Scientist: The target is a bacterial DUF2958 domain-containing protein, or possibly one domain of it: MKLLTAADRRALPALYAQESRGYDAVAYVKFFDPCGAATWYITEFDGDDILFGLCDLGFGEPELGYVNLSELQAVRGPLGLGVERDLYWTPRALRECAVSGVLR

The starting binder is this nanobody, numbered sequentially along its chain: QVQLVESGGGSVQAGGSLRLSCAASGVISSIRFMGWFRQAPGKQREFVAAIRSKDGTTYYADSVKGRFTITRDNAKNTMYLQMDSLKPEDTAVYYCNALADNSAGSIVEYWGQGTQVTVSS

Predicted complex (target, then binder):
């Protein structure tokens, strides 16, 4: 599944552009695993394959990190479902995304 | 595995220049980005500059644009940060950083030990 639209590619800042903002960085795109608890709140993109954002794998300990777009697009769960883009997402600060488990 | 070793730090008066070096060794072909971060006493680590291995694209924090230049010597697997027009606010420990693929296909961060830069007024 293609996870980034043309609009997303235009909206996402370059890698490192929000590094100084910490949890005030804006997450422009949200991905989730419909077969599990994993959620990705994406703040930055290098224009090619590297995403940066808040990764919540469902253990109550979300962490900032890097992930390959190509790896997320290749994920397949038990019923052949892959990672999905939240179509109703509106950009907001990371600190507003972390309802539980996000540490400062 | 990637190893990073910084050098070139030191003391300089405001307005002066320094050049930092970061030598990379290990699985060099896995490196996607190399860059510099810095941390001043009592502050969080902040991004300074980076260079993408694929095409040499450079990235700079706003606070250093026009004063700092990042380059890479592929023959020596060494990245440089030329720091001109230094200000007391540039005083920090400067860390070399690399983003690399690991054997499992994930992105892993590597850090050097840091090199002190001190700019006196």
């Amino acid at each position: 599944m293609k996870l980034l639209t043309a609009a997303d590619r235009r909206a996402l800042p370059a890698l490192y552009a929000q590094e100084s903002r910490g949890y005030d960085a804006v997450a422009y795109v949200k991905f989730f695993d419909p077969c599990g608890a994993a959620t990705w709140y994406i703040t930055e993109f290098d224009g090619d394959d590297i995403l940066f954002g808040l990764c919540d794998l469902g253990f109550g300990e979300p962490e900032l990190g890097y992930v390959n777009l190509s790896e997320l697009q290749a994920v397949r769960g038990p019923l052949g479902l892959g990672v999905e883009r939240d179509l109703y997402w509106t950009p907001r600060a990371l600190r507003e995304c972390a309802v539980s488990g996000v540490l400062r | 595995q990637v190893q990073l070793v910084e050098s070139g730090g030191g003391s300089v008066q405001a307005g002066g220049s320094l050049r930092l070096s970061c030598a990379a060794s290990g699985v060099i072909s896995s490196i996607r980005f190399m860059g510099w971060f810095r941390q001043a006493p009592g502050k969080q680590r902040e991004f300074v500059a980076a260079i993408r291995s694929k095409d040499g694209t450079t990235y700079y924090a706003d606070s250093v644009k026009g004063r700092f230049t990042i380059t890479r010597d592929n023959a020596k697997n060494t990245m440089y940060l030329q720091m001109d027009s230094l200000k007391p606010e540039d005083t920090a420990v400067y860390y070399c950083n690399a983003l690399a693929d690991n054997s499992a296909g994930s992105i892993v961060e590597y850090w050097g030990q840091g090199t002190q830069v001190t700019v006196s007024s």

Colleague: Every structure and binding effect we discuss is computed rather than measured.

Scientist: What happens to affinity when Y59F goes into the binder?

Colleague: Predicted affinity holds steady, so the starting design remains the running best. Tyr59 in CDR2 rests against the target's Ala14, and phenylalanine does the same, suggesting that the hydroxyl is dispensable.

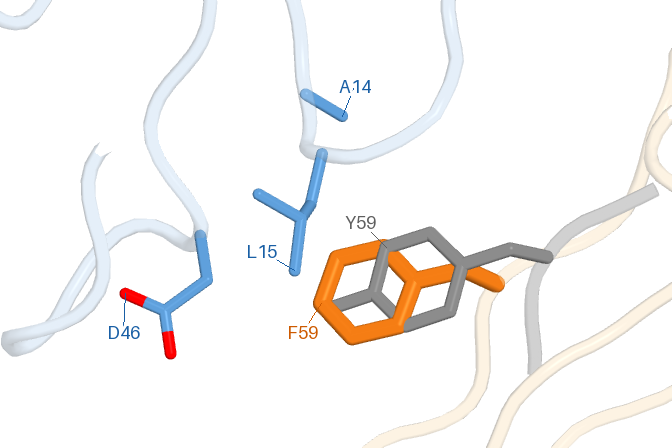
Y59F near the target's Ala14, Leu15 and Asp46, with the old side chain gray, the new one orange and target residues blue. Each close-up shows one of several predicted models, with close polar atoms joined by dashes; a bond that most other predictions lack is treated as absent in the text.

Scientist: Evaluate the effect of F33S.

Colleague: Predicted affinity decreases, and the edit is dropped. Phe33 in CDR1 lies against the target's Leu15, Tyr16, Asp46 and Ile50. With serine, the binder has no reliable placement. A small polar side chain probably cannot cover this largely hydrophobic patch.

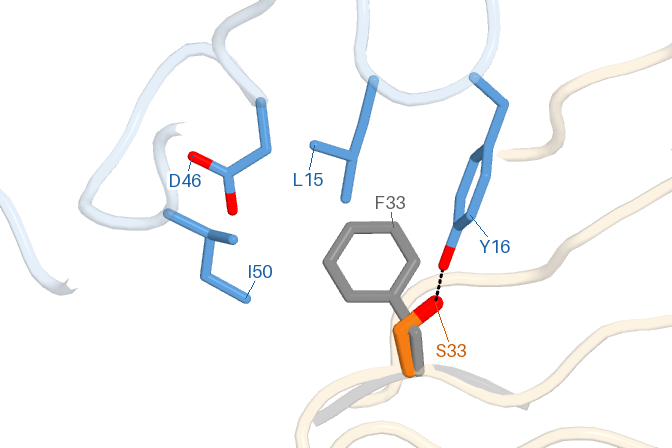
F33S with the target's Leu15, Tyr16, Asp46 and Ile50.

Scientist: Could Y59F, L99W and I107P together boost binding?

Colleague: No, they are predicted to reduce it sharply, leaving the complex uncertain. In CDR3, Leu99 normally meets the target's Tyr66, while Ile107 meets its Ile50, Tyr66 and Asn68. Y59F is harmless alone, so suspicion falls on the bulky tryptophan or the backbone-restricting proline, but the trial cannot separate them.

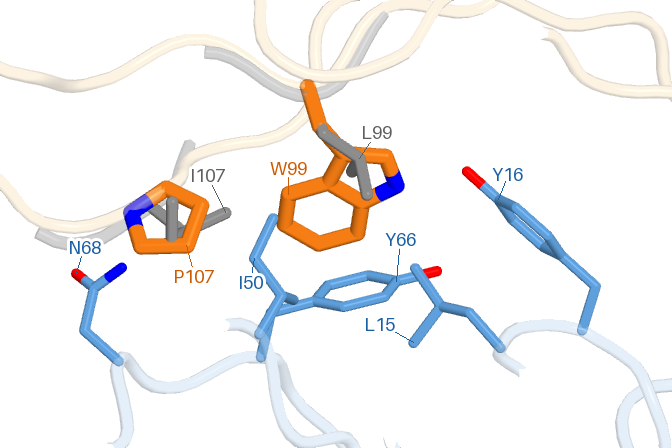
L99W and I107P laid onto the earlier pose, near the target's Tyr16, Ile50, Tyr66 and Asn68.

Scientist: With R52Y, would the complex be more or less stable?

Colleague: Much less stable, by prediction. Arg52 in CDR2 forms a salt bridge with the target's Asp46 and hydrogen-bonds to its backbone. Tyrosine yields no dependable pose, plausibly because a neutral ring cannot replace that charge pairing.

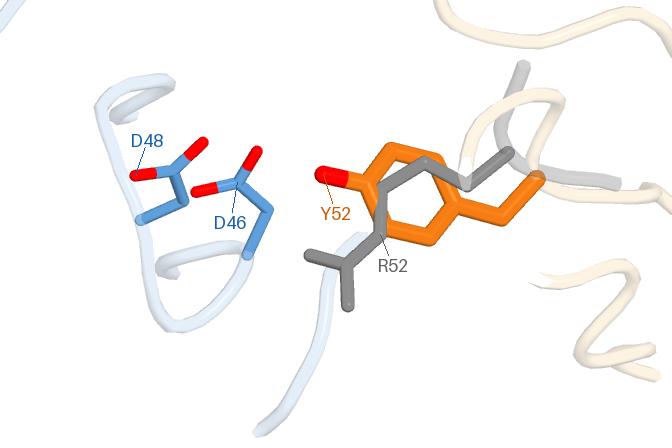
R52Y beside the target's Asp46 and Asp48.

Scientist: What happens with R32P, A50V and I107V together?

Colleague: Predicted affinity falls steeply. The binder's Arg32 in CDR1 and Ile107 both lean on the target's Ile50, and the binder's Ala50 in CDR2 sits against the target's Tyr16. The variant's placement is unclear, and no single edit can be blamed.

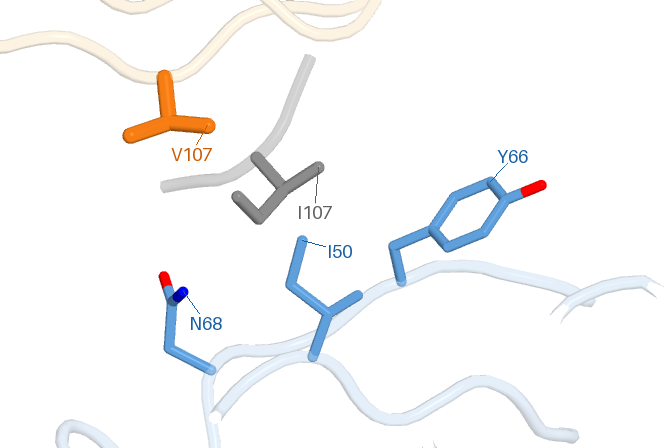
I107V laid onto the earlier pose, with the target's Ile50, Tyr66 and Asn68.

Scientist: Evaluate R52V.

Colleague: Modelled affinity decreases greatly, with no trustworthy arrangement of the complex. Valine has neither the charge nor the reach that Arg52 uses to engage the target's Asp46. Together with the tyrosine result, this suggests the site needs a positive charge.

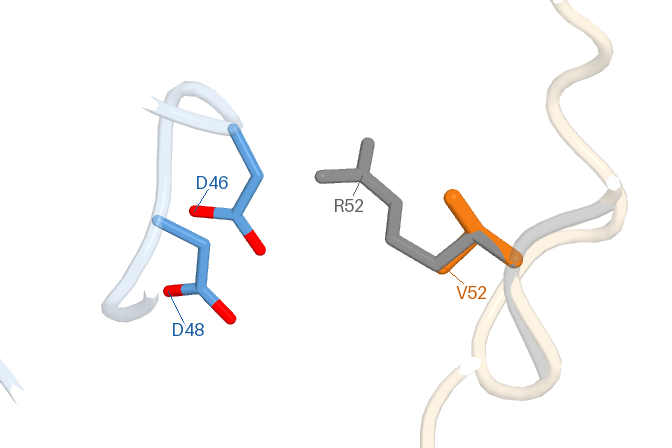
R52V laid onto the earlier pose, beside the target's Asp46 and Asp48.

Scientist: Could I107Y boost binding?

Colleague: No, a large reduction is expected, and the starting design is still the running best. Ile107 nestles among the target's Ile50, Tyr66 and Asn68, whereas the tyrosine variant finds no clear fit. The space may suit a compact aliphatic side chain better than a long ring.

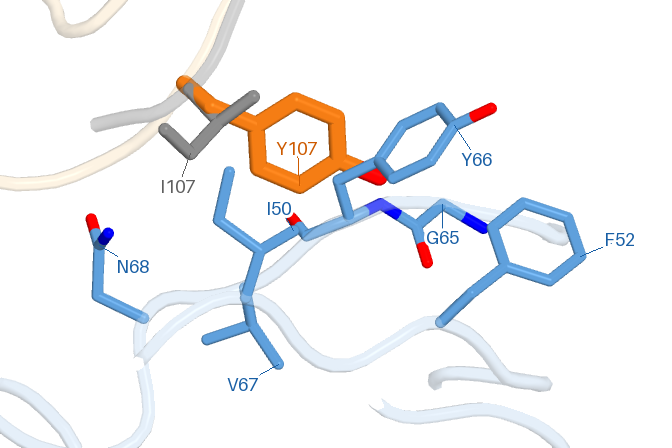
I107Y laid onto the earlier pose, among the target's Ile50, Phe52, Tyr66, Val67 and Asn68.

Scientist: If G105V went in, would the complex be more or less stable?

Colleague: Much more stable in the prediction, and this becomes the running best. Gly105 in CDR3 only grazes the target's Asn68 and Glu71. Valine presses against the target's Glu71 and Leu72, and its backbone hydrogen-bonds to that of Asn68. The binder's Ile107 also gains a backbone hydrogen bond with the target's Tyr66.

Valine favors an extended backbone and is less flexible than glycine, so it probably helps CDR3 pair with the target's strand while adding hydrophobic contact.

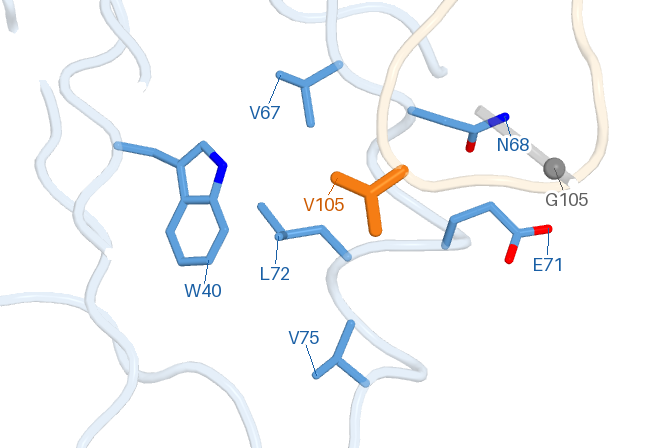
G105V with the old binder laid onto the new pose, near the target's Trp40, Asn68, Glu71 and Leu72.

Scientist: With Val105 carried forward, what does R32P do to affinity?

Colleague: Predicted affinity falls sharply. Arg32 lies against the target's Ile50, and with proline the binding mode becomes uncertain. That modest contact hardly explains so large a loss; proline may distort CDR1.

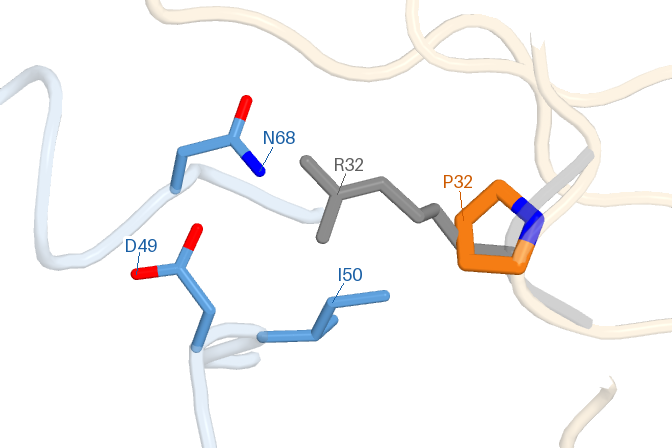
R32P near the target's Asp49, Ile50 and Asn68.

Scientist: Evaluate R32K, D101R and A104Y as a set.

Colleague: Computed affinity decreases greatly, and no convincing pose remains. In the running best, Arg32 meets the target's Ile50. In CDR3, Asp101 hydrogen-bonds to the target's Asn68, and Ala104 skims its Asn68 and Glu71. Reversing the charge at 101 or enlarging 104 could disturb the loop, but none of these edits is isolated.

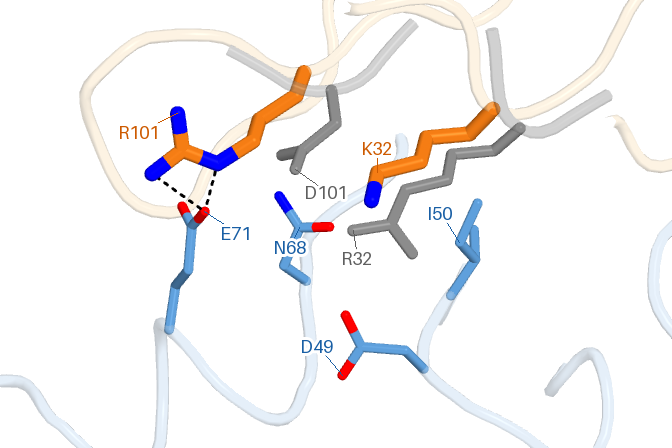
R32K and D101R with the target's Asp49, Ile50, Asn68 and Glu71.

Scientist: Could L99E boost binding?

Colleague: No, it is predicted to weaken binding severely. Leu99 lies against the target's Tyr66, and the glutamate variant cannot be placed reliably. A charge is probably costly here, where the interface would partly shield it from water.

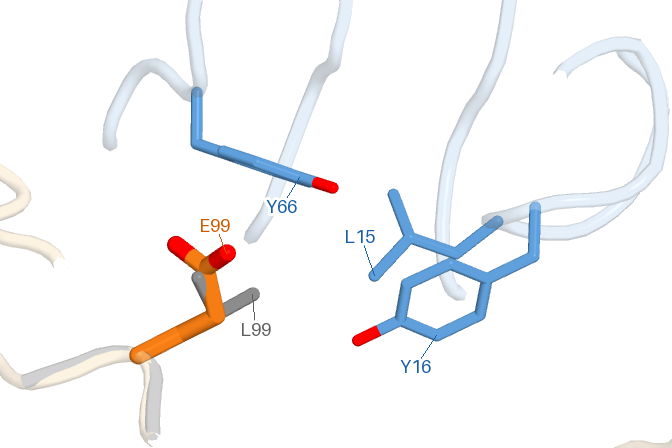
L99E laid onto the earlier pose, near the target's Leu15, Tyr16 and Tyr66.

Scientist: Would L99K make the complex more or less stable?

Colleague: Far less stable, as modelled. Leucine's contact with the target's Tyr66 again gives way to an uncertain pose. Since both signs of charge fare badly, the site seems to reject charge itself.

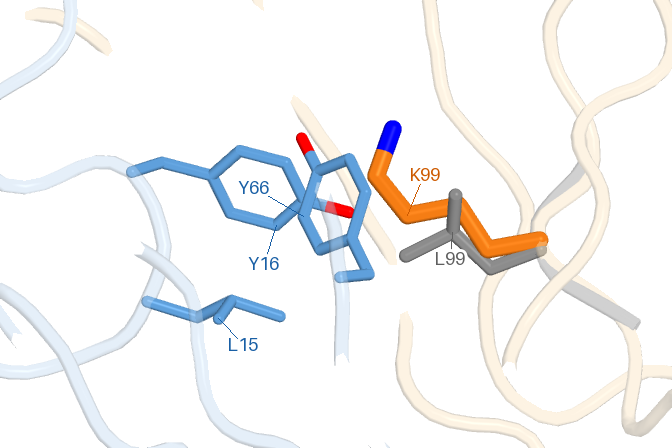
L99K laid onto the earlier pose, near the target's Leu15, Tyr16 and Tyr66.

Scientist: What happens when F33L, Y59V and L99K go in together?

Colleague: Predicted affinity falls a long way, and the complex is poorly defined. The edits replace Phe33 on its hydrophobic patch, Tyr59, which now rests on the target's Tyr16, and Leu99 beside the target's Tyr66. L99K alone causes a large loss, so we learn little about the other two.

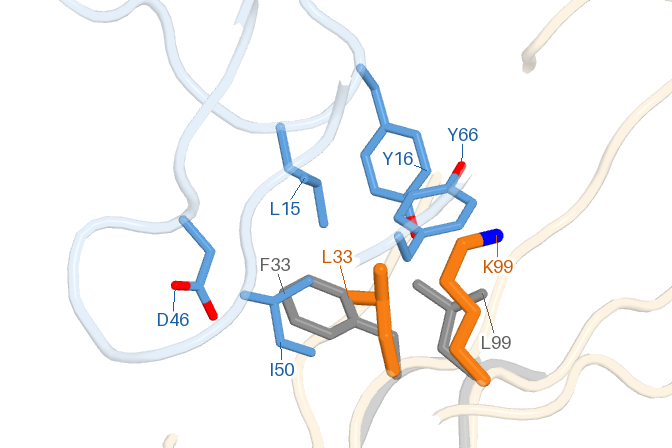
F33L and L99K laid onto the earlier pose, with the target's Leu15, Tyr16, Asp46, Ile50 and Tyr66.

Scientist: Evaluate R52K.

Colleague: Predicted affinity increases, and Lys52 joins Val105 in the running best. Lysine keeps arginine's salt bridge and backbone hydrogen bond to the target's Asp46, and adds a salt bridge to its Asp48. Engaging both acids apparently outweighs two drawbacks: the binder's framework Phe37 loses touch with the target's Tyr16, and the binder's Asp101 comes close to the target's like-charged Asp49.

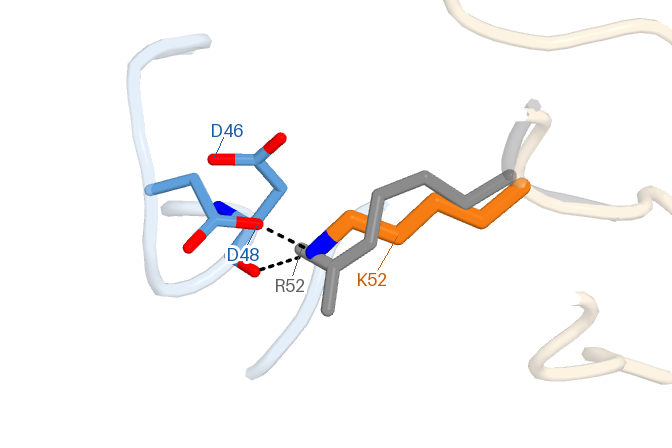
R52K beside the target's Asp46 and Asp48.

Scientist: Could A50G, L99G and A104L together boost binding?

Colleague: No, predicted binding stays level, so they are not kept. Gly50 only brushes the target's Tyr16, where alanine sat snugly. Gly99 gives up the contact with the target's Tyr66, and Leu104 stays as peripheral as alanine.

The interface also shifts. The binder's Phe33 leaves the target's Leu15, Tyr16 and Asp46 for its Tyr66, while the binder's Lys52 and Tyr59 settle against the target's Asp46 and Leu15, respectively. This may compensate, so in this combination Leu99 is dispensable.

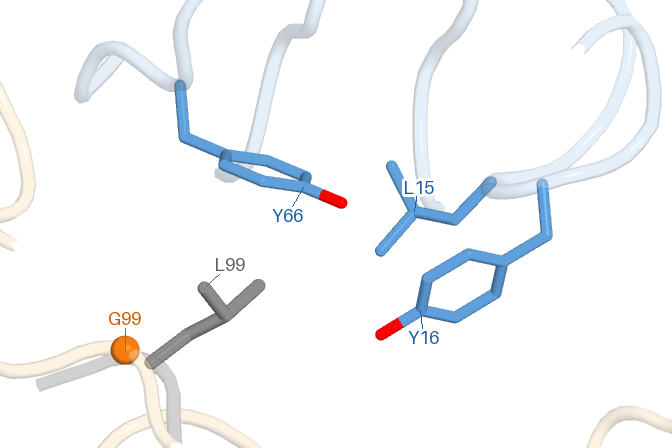
L99G with the target's Leu15, Tyr16 and Tyr66.

Scientist: With R32G, Y59R and S103T, would the complex be more or less stable?

Colleague: Much less stable, by prediction, with no dependable pose. Beforehand, Arg32 meets the target's Ile50, Tyr59 meets its Tyr16, and Ser103 in CDR3 is in slight contact with its Glu71. A looser CDR1 or a charge replacing the ring at 59 could be responsible, but the effects cannot be separated.

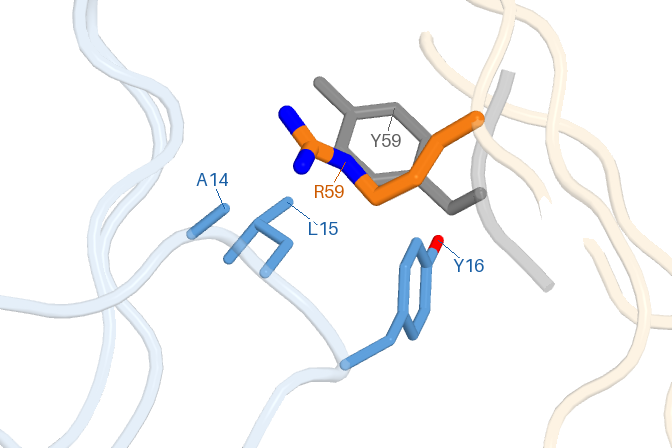
Y59R near the target's Ala14, Leu15 and Tyr16.

Scientist: What happens to affinity with L99F?

Colleague: It is predicted to fall steeply. Leucine fits against the target's Tyr66, but phenylalanine leaves the binder's position in doubt. Being hydrophobic is evidently not enough. The rigid ring may crowd the site, which would fit the tolerance of glycine in combination.

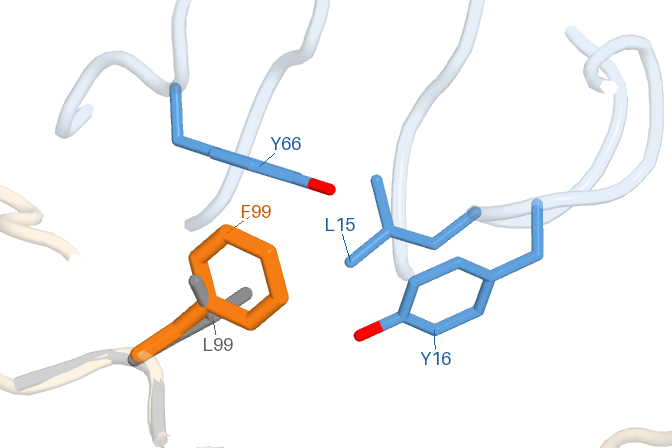
L99F laid onto the earlier pose, near the target's Leu15, Tyr16 and Tyr66.

Scientist: Evaluate F33I, S106K and I107L together.

Colleague: Predicted affinity increases, and all three are carried forward. Ile33 keeps only the target's Ile50 from phenylalanine's broader patch. In CDR3, Ser106 scarcely reaches the target's Tyr66, whereas Lys106 forms a salt bridge with its Glu63. Leu107 loses contact with the target's Ile50 but keeps Tyr66, Val67 and Asn68, including the backbone hydrogen bond to Tyr66.

Elsewhere in the binder, Leu99 now reaches the target's Ile50 as Arg32 leaves it, Lys52 loses its hydrogen bond to the backbone of the target's Asp46, and Asp101 is no longer close to the target's Asp49. The new salt bridge and reduced repulsion are plausible contributors, though no edit can be credited alone.

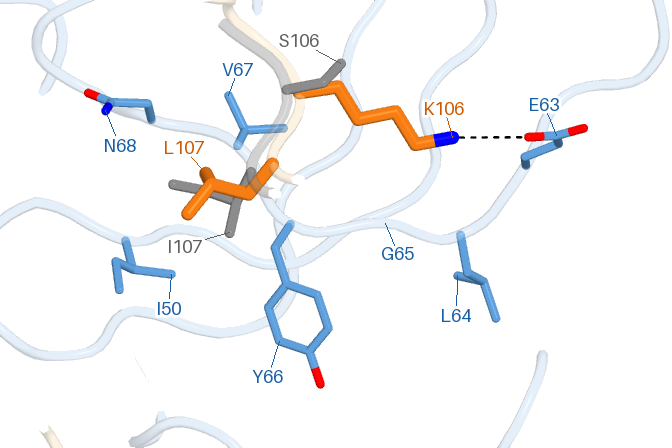
I107L and S106K with the target's Ile50, Glu63, Tyr66, Val67 and Asn68.

Scientist: Which design is best overall?

Colleague: The one carrying F33I, R52K, G105V, S106K and I107L, which has a confidently modelled interface and is predicted to bind far better than the start: QVQLVESGGGSVQAGGSLRLSCAASGVISSIRIMGWFRQAPGKQREFVAAIKSKDGTTYYADSVKGRFTITRDNAKNTMYLQMDSLKPEDTAVYYCNALADNSAVKLVEYWGQGTQVTVSS

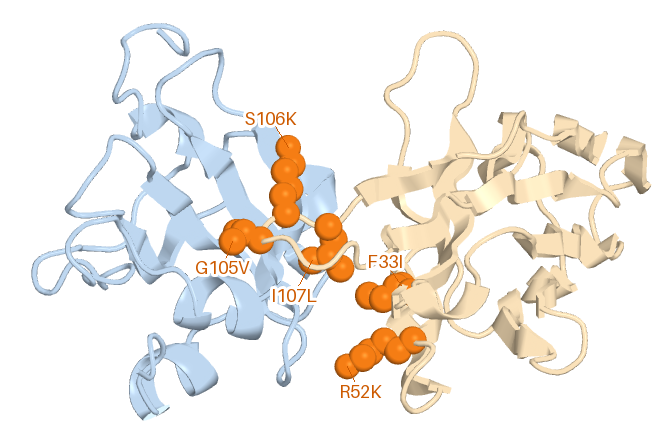
The whole final complex, with the target pale blue, the binder pale orange and the side chains that differ from the start as orange spheres.

Scientist: What does this target want from a binder?

Colleague: The predictions favor a CDR3 that pairs with the target's strand, through backbone hydrogen bonds from Val105 to the target's Asn68 and from Leu107 to its Tyr66. They favor aliphatic side chains at both positions, with Val105 covering the target's Trp40, Glu71 and Leu72. The binder's Ile33 and Leu99 supply hydrophobic cover for the target's Ile50, and Leu99 also meets its Tyr66.

They also favor positive charges facing the target's acids: the binder's Lys52 with Asp46, Lys54 with Asp48 and Lys106 with Glu63. In support, the binder's Phe47, Ala50 and Tyr59 surround the target's Tyr16, Phe47 hydrogen-bonds through backbone to the target's Glu19, Asp101 hydrogen-bonds to its Asn68, and Glu109 rests on its Tyr66.

In the binder, the predictions argue against proline at 32, serine at 33, losing the positive charge at 52, charged side chains at 99, and aromatic rings at 99 or 107.